The target is a Dabb family protein from Oceanispirochaeta.

Target sequence: MIKHVVMWTLKDKTKAEELKKAIDSMKGKISSLTDIECGINYNENADCDLVLISMHKTRQDLDAYQVDPIHKEVGVLIGGSVSSRHAVDFEY

Starting minibinder: SKLMAKRLAKNLKIFKERKEELLKEYENASPSEFIDKMFMVIKDKGVLRLVGEEMDRAVRKLPEGQTLSKMSNEELVKMMENAFEKAIKEEASQ

The predicted pose of the binder on its target:
Amino acid sequence: MIKHVVMWTLKDKTKAEELKKAIDSMKGKISSLTDIECGINYNENADCDLVLISMHKTRQDLDAYQVDPIHKEVGVLIGGSVSSRHAVDFEY
Amino acid sequence: SKLMAKRLAKNLKIFKERKEELLKEYENASPSEFIDKMFMVIKDKGVLRLVGEEMDRAVRKLPEGQTLSKMSNEELVKMMENAFEKAIKEEASQ
């Protein structure tokens, strides 16, 4: 099993709920995506504003998720809204 | 359709014009970040879907143990260009 964790800073923090709704909407729609959750930071002094945690069965499924059209449509929305991105992938 | 093939070809031209900027600007990006930046070039949702589908097919054909994270940004650009070309050929023949 694989976890893909991405943290962003937002250009406009008031967009966090909109982005969370878009990320959450992918749940159950992508065969390479076993599960997904999105968290909005509550600590005003934190380094990042938004987190995505996705789960995948295999590394091949994570690769397929990365190029999946549904994910990329959401990714374009996110990419236009963020000023920084940090990511880690790990087996569990 | 031939109309979709023309939209794909237009977007491929835009991608080819911007790929050198992407390679320079994101030379230190992780593979997953670079992939996101490549897809952000595509503003046409129909084109995005078809290119993504061809990229998904290409990923599933990678040898055992080969992953996108092991590919160079130049190899990722070539993979996307090939995905565009395959989508154009398929749409032009329908």

All structures and changes in binding described here are computed predictions, not measurements.

## Variant 1: positions 36 and 68

The binder's substitutions are D to G at position 36, in helix 2, and L to A at position 68, in a loop. The starting design has no reliable placement on the target, so its contacts are unknown. The variant scores below it. It cannot be placed either, leaving the loss unexplained.

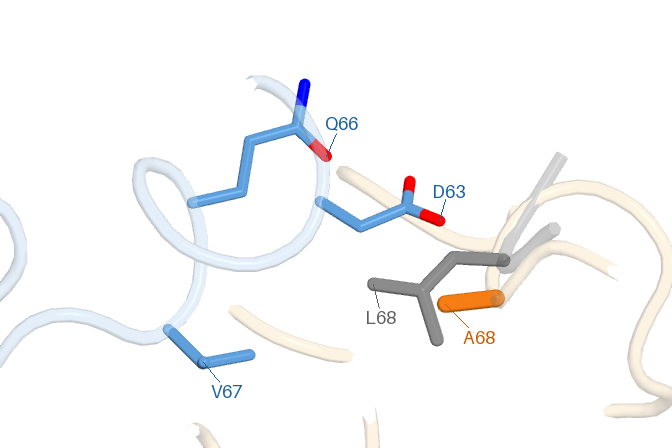
L to A at position 68 with target D63, Q66 and V67; close-ups show the old side chain in gray, the new in orange and target residues in blue. Only one of the repeated predictions is pictured each time, with dashes for its possible hydrogen bonds; only those that persist from model to model count as bonds in the text.

## Variant 2: positions 56 and 68

The starting design next takes D to L at position 56, in helix 3, and L to F at position 68, again with the old contacts unknown. Predicted affinity rises sharply, and this becomes the current lead.

A defined interface appears. L56 rests on target A64, while F68 lies against target D63 and V67 and makes a backbone hydrogen bond to D63. Removing a carboxylate near an acidic stretch of target helix and adding nonpolar surface probably help, though the two substitutions cannot be credited separately.

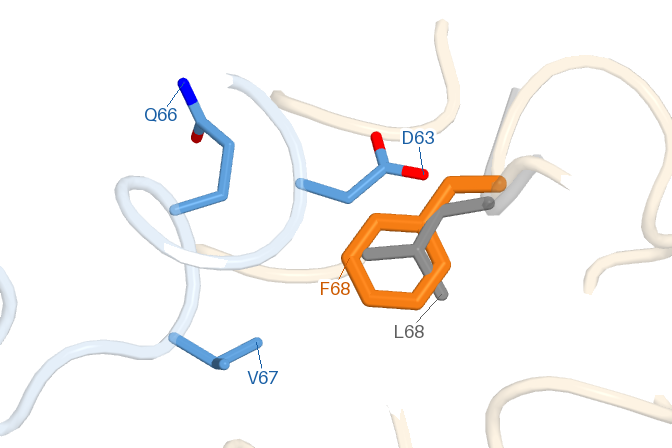
L to F at position 68, with target D63, Q66 and V67.

## Variant 3: positions 53 and 62

E to I at position 53, in helix 3, accompanies L to Y at position 62, in a loop. The old residues graze target P69 and Q60, respectively. Computed binding goes down. Both new residues remain marginal, with Y62 also brushing target D63, and binder L48 loses target E73. These small shifts give no clear cause.

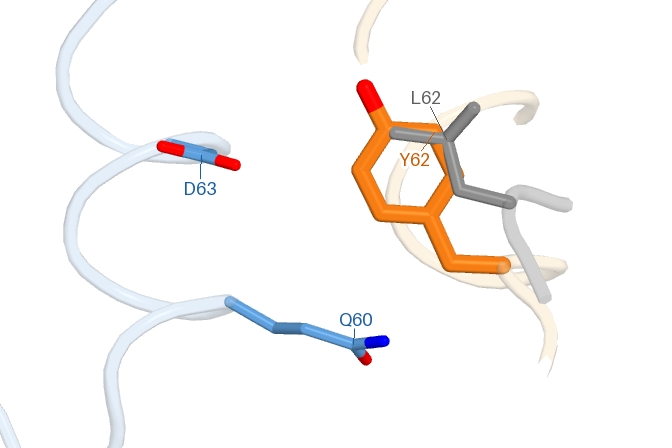
L to Y at position 62, with target Q60 and D63.

## Variant 4: positions 39 and 68

Two rings are replaced: F to E at position 39, in helix 2, and F to L at position 68. F39 lies against target V67 and K72, and F68 against target D63 and V67. The predicted loss is large.

E39 forms a salt bridge with target K72, but binder D36 loses its own, and binder L48 and R49 also lose contacts. Neither new residue holds target V67, although binder L56 and V59 now meet it. The new charge pair seems a poor exchange for aromatic packing.

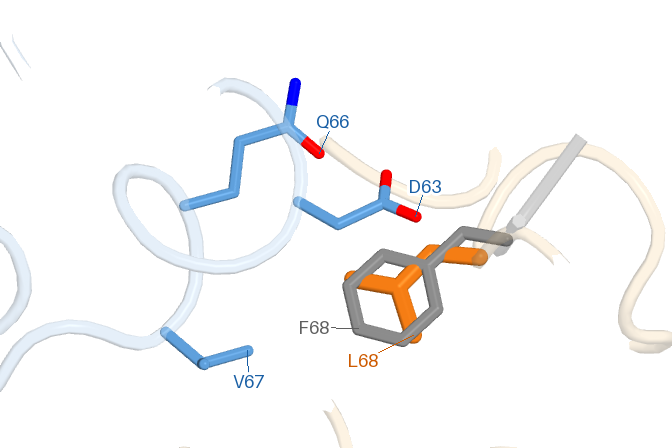
F to L at position 68, with target D63, Q66 and V67.

## Variant 5: positions 64 and 65

E to Y at position 64 and G to A at position 65 alter loop residues that make no lasting target contact. The variant scores below the current lead. The new residues make none either, so the cost may lie in loop shape, since glycine permits backbone angles that alanine disfavors.

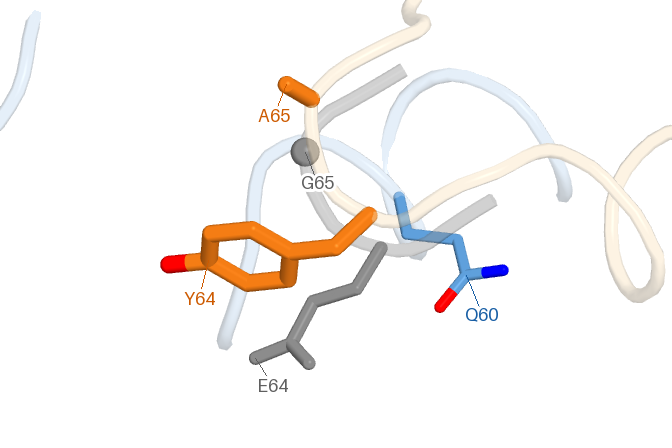
E to Y at position 64 and G to A at position 65, with target Q60.

## Variant 6: positions 52 and 63

G to D at position 52, in helix 3, comes with P to A at position 63, in the loop. G52 lightly touches target V67 and P69, and P63 brushes target Q60. Predicted affinity falls steeply. No dependable complex emerges. A carboxylate may be unwelcome beside nonpolar side chains, or the loop may need proline's rigidity.

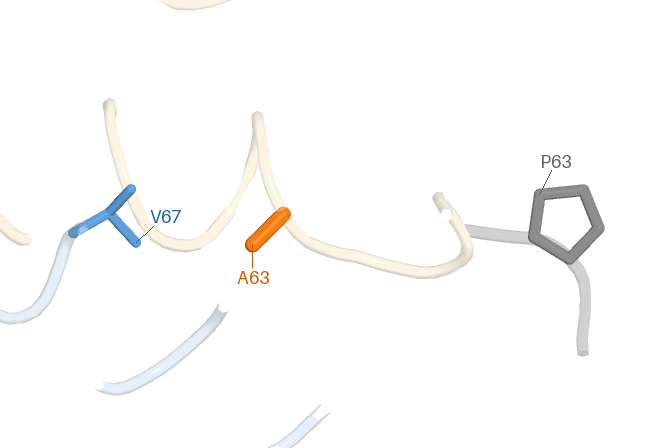
P to A at position 63, overlaid on the earlier design's pose, with target V67.

## Variant 7: positions 48 and 60

Helix 3 receives L to F at position 48 and R to V at position 60. L48 sits against target K72 and E73, while R60 skims target S31, D61 and A64. Computed binding goes far down. The binder's placement becomes uncertain, so crowding by the ring and loss of a positive charge near target D61 are only possible explanations.

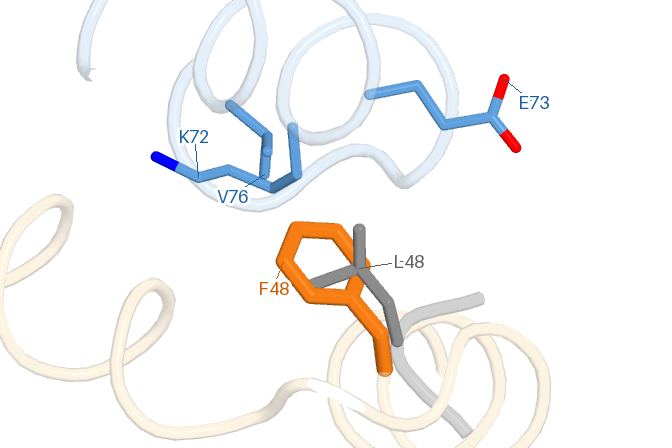
L to F at position 48, with target K72, E73 and V76.

## Variant 8: positions 40 and 53

M to E at position 40, in helix 2, is paired with E to D at position 53. M40 covers target G79, and E53 grazes target P69. The result is a predicted loss. D53 keeps that faint contact, but E40 hardly reaches target G79. The flat surface at a glycine probably suits flexible, nonpolar methionine better than a carboxylate.

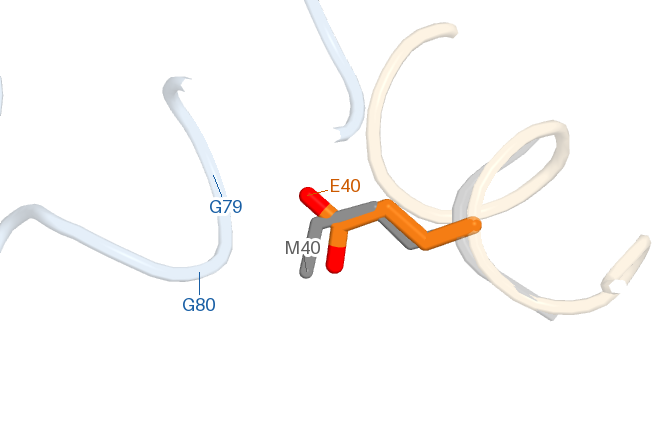
M to E at position 40, with target G79 and G80.

## Variant 9: positions 40 and 68

M to G at position 40 removes the side chain covering target G79, and F to L at position 68 replaces the ring on target D63 and V67. This variant scores far below the current lead. G40 has no stable contact, and L68 keeps target D63 but loses V67. Binder L56 picks up that valine, apparently without compensating for thinner packing at two sites.

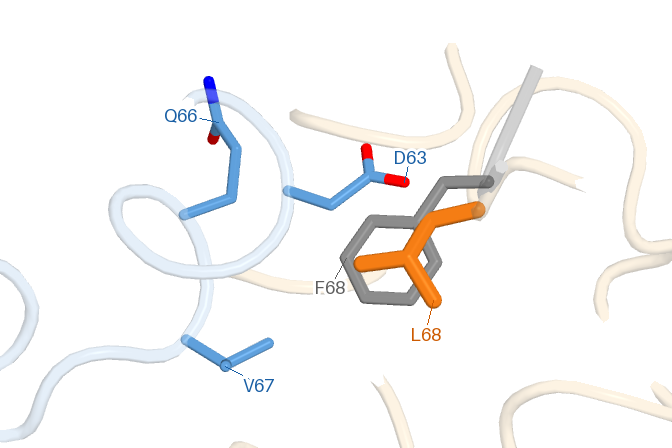
F to L at position 68, with target D63, Q66 and V67.

## Variant 10: positions 60 and 68

Here the substitutions are R to H at position 60, which skims target S31, D61 and A64, and F to M at position 68, which rests on target D63 and V67. Predicted affinity falls. H60 brushes target Q60 and A64, while M68 retains the ring's partners and the backbone hydrogen bond. The loss may reflect the ring's better shape or arginine's missing charge.

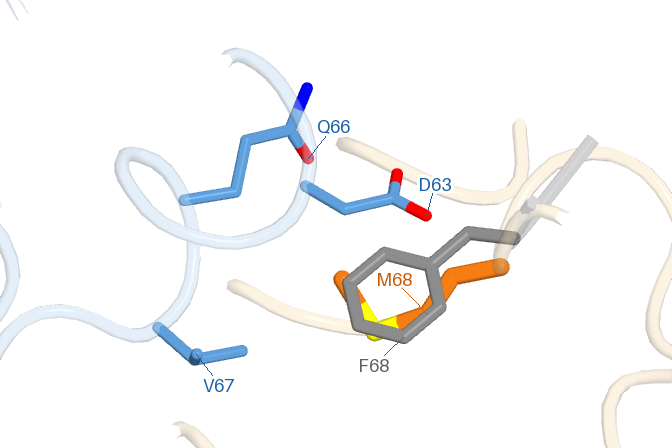
F to M at position 68, with target D63, Q66 and V67.

## Variant 11: positions 36 and 68

D to W at position 36 replaces the salt-bridge partner of target K72, and F to K at position 68 replaces the ring against target D63 and V67. A large predicted loss follows. The complex is no longer modelled reliably, plausibly because a charge pair is gone and lysine is a poor partner for valine.

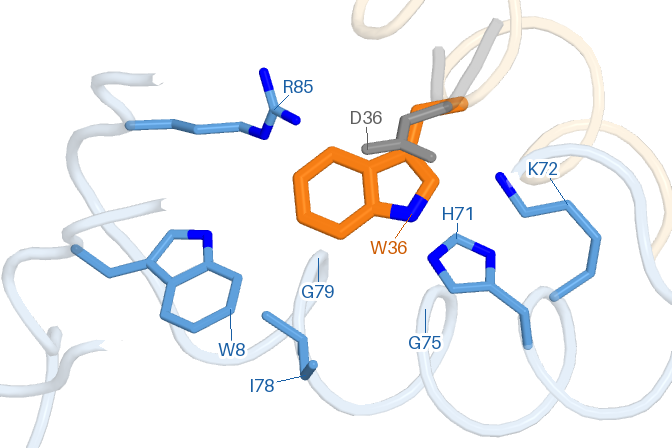
D to W at position 36, with target residues including W8, H71, K72 and G75.

## Variant 12: positions 32 and 48

S to V at position 32, in helix 2, joins L to I at position 48. Binder S32 hydrogen-bonds to target R85, and L48 lies against target K72 and E73. Computed binding goes down sharply.

V32 meets target Q66 but has no hydroxyl for the hydrogen bond. I48 only grazes target K72 and V76, and binder F39 loses target V67. The missing bond and the awkward fit of β-branched residues in helices may both contribute.

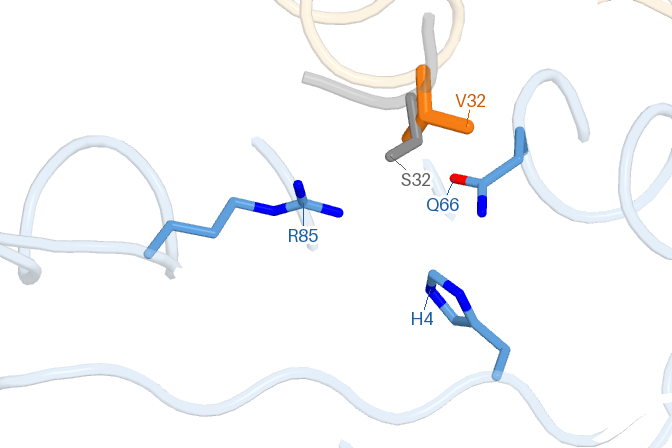
S to V at position 32, with target H4, Q66 and R85.

## Variant 13: positions 35 and 59

Helix 2 takes I to Y at position 35, and helix 3 takes V to Y at position 59. I35 lightly touches target Q66, V67 and K72, while V59 sits on target D63 and A64. The variant scores far below the current lead. Its placement is unresolved, perhaps because one or both sites lack room for tyrosine.

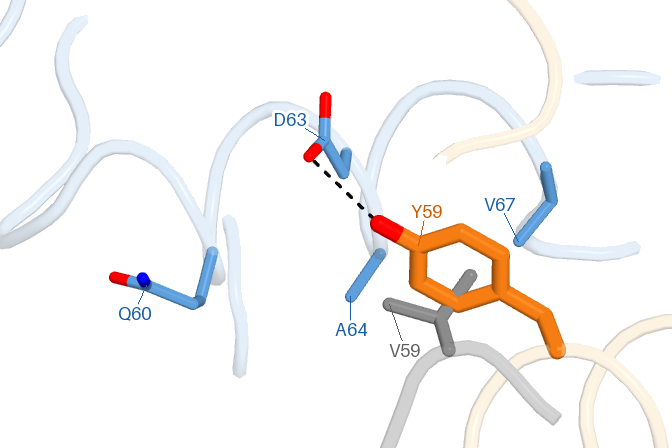
V to Y at position 59, with target Q60, D63, A64 and V67.

## Variant 14: positions 52 and 75

G to A at position 52 is combined with E to D at position 75, in helix 4. G52 just reaches target V67 and P69, and E75 has no regular target partner. Predicted affinity rises, and both substitutions enter the current lead.

A52 settles onto target P69, while D75 stays out of contact. Binder L56 gains target V67, and binder F39, L48 and R49 lose target V67, E73 and P69, respectively. A helix-favoring methyl group against the proline ring is the likelier cause, though it is not tested alone.

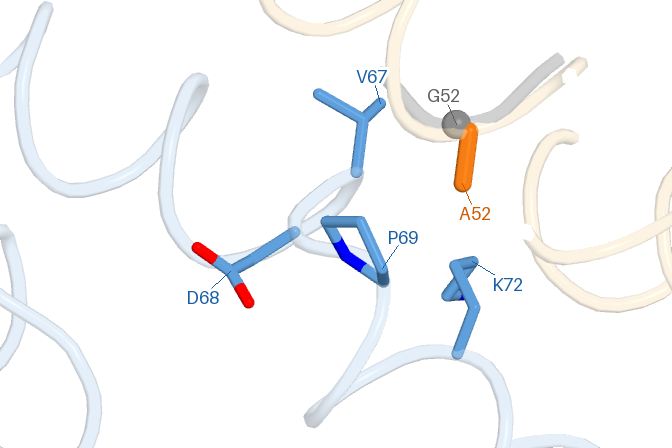
G to A at position 52, with target V67, D68, P69 and K72.

## Variant 15: positions 33 and 53

E to Q at position 33, in helix 2, accompanies E to R at position 53. E33 lies along target R85, and E53 grazes target P69. Computed binding is essentially unchanged, and neither substitution is kept. Both contacts persist, suggesting that neither depends on a negative charge. Binder P63 and Q66 gain backbone hydrogen bonds to target Q60, with no evident net benefit.

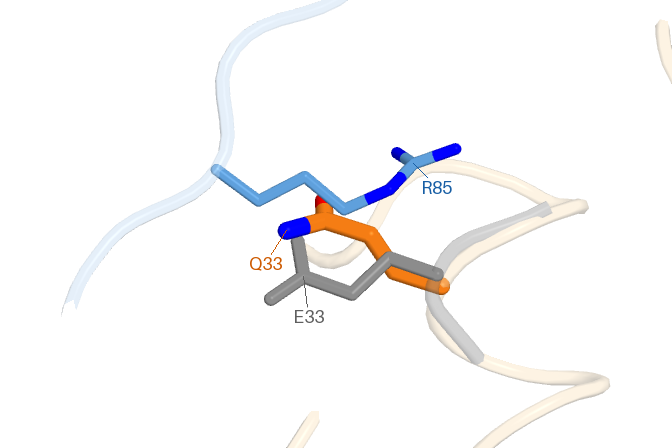
E to Q at position 33, with target R85.

## Variant 16: positions 46 and 48

Helix 3 takes G to E at position 46 and L to S at position 48. G46 makes no lasting target contact, and L48 rests on target K72. The result is a predicted gain, making this the current lead.

S48 stays against target K72 and adds a hydrogen bond to it, while E46 finds no partner. Binder D36 trades its salt bridge with that lysine for packing on target G75, I35 meets target V67, and K37 hydrogen-bonds to the backbone of target G79. A small polar residue may suit the lysine and let helix 2 reseat, though replacing glycine could also steady helix 3.

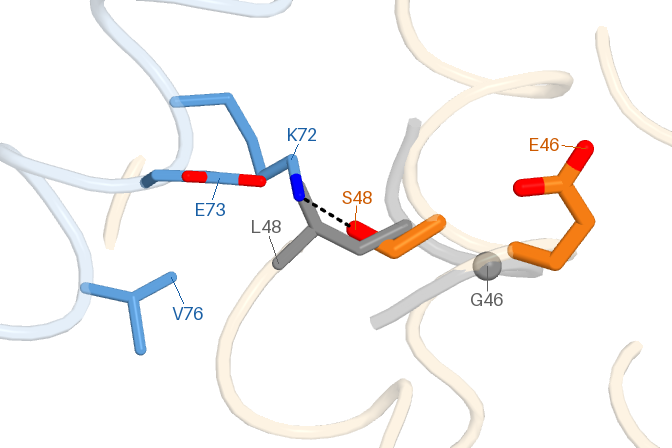
L to S at position 48 and G to E at position 46, with target K72, E73 and V76.

## What the predictions favor

Variant 16 is the best overall and scores far above the start, with a confidently modelled interface. Its substitutions give it E46, S48, A52, L56, F68 and D75.

Final sequence: SKLMAKRLAKNLKIFKERKEELLKEYENASPSEFIDKMFMVIKDKEVSRLVAEEMLRAVRKLPEGQTFSKMSNEDLVKMMENAFEKAIKEEASQ

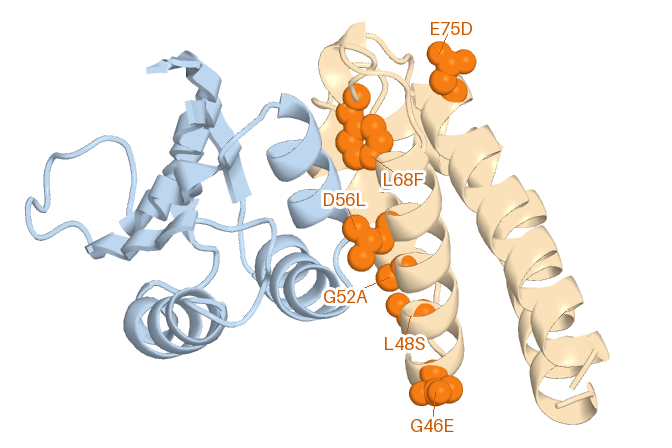
The final complex, with the target pale blue, the binder pale orange and side chains that differ from the start as orange spheres.

Because the substitutions come in pairs, preferences at single positions are inferences. The predictions favor nonpolar cover over target D63, A64, V67 and P69, supplied by the binder's phenylalanine at 68, leucine at 56, compact valine at 59 and alanine at 52. Binder F39 and M40 extend this cover to target K72, V76 and G79. Small hydrogen-bonding side chains at binder positions 32 and 48 suit target R85 and K72, and binder R60 ends up in a salt bridge with target D61.

The predictions disfavor variants that put acids at binder positions 39, 40 or 52, add rings at 35, 48 or 59, introduce β-branching at 32 or 48, or give up the phenylalanine at 68.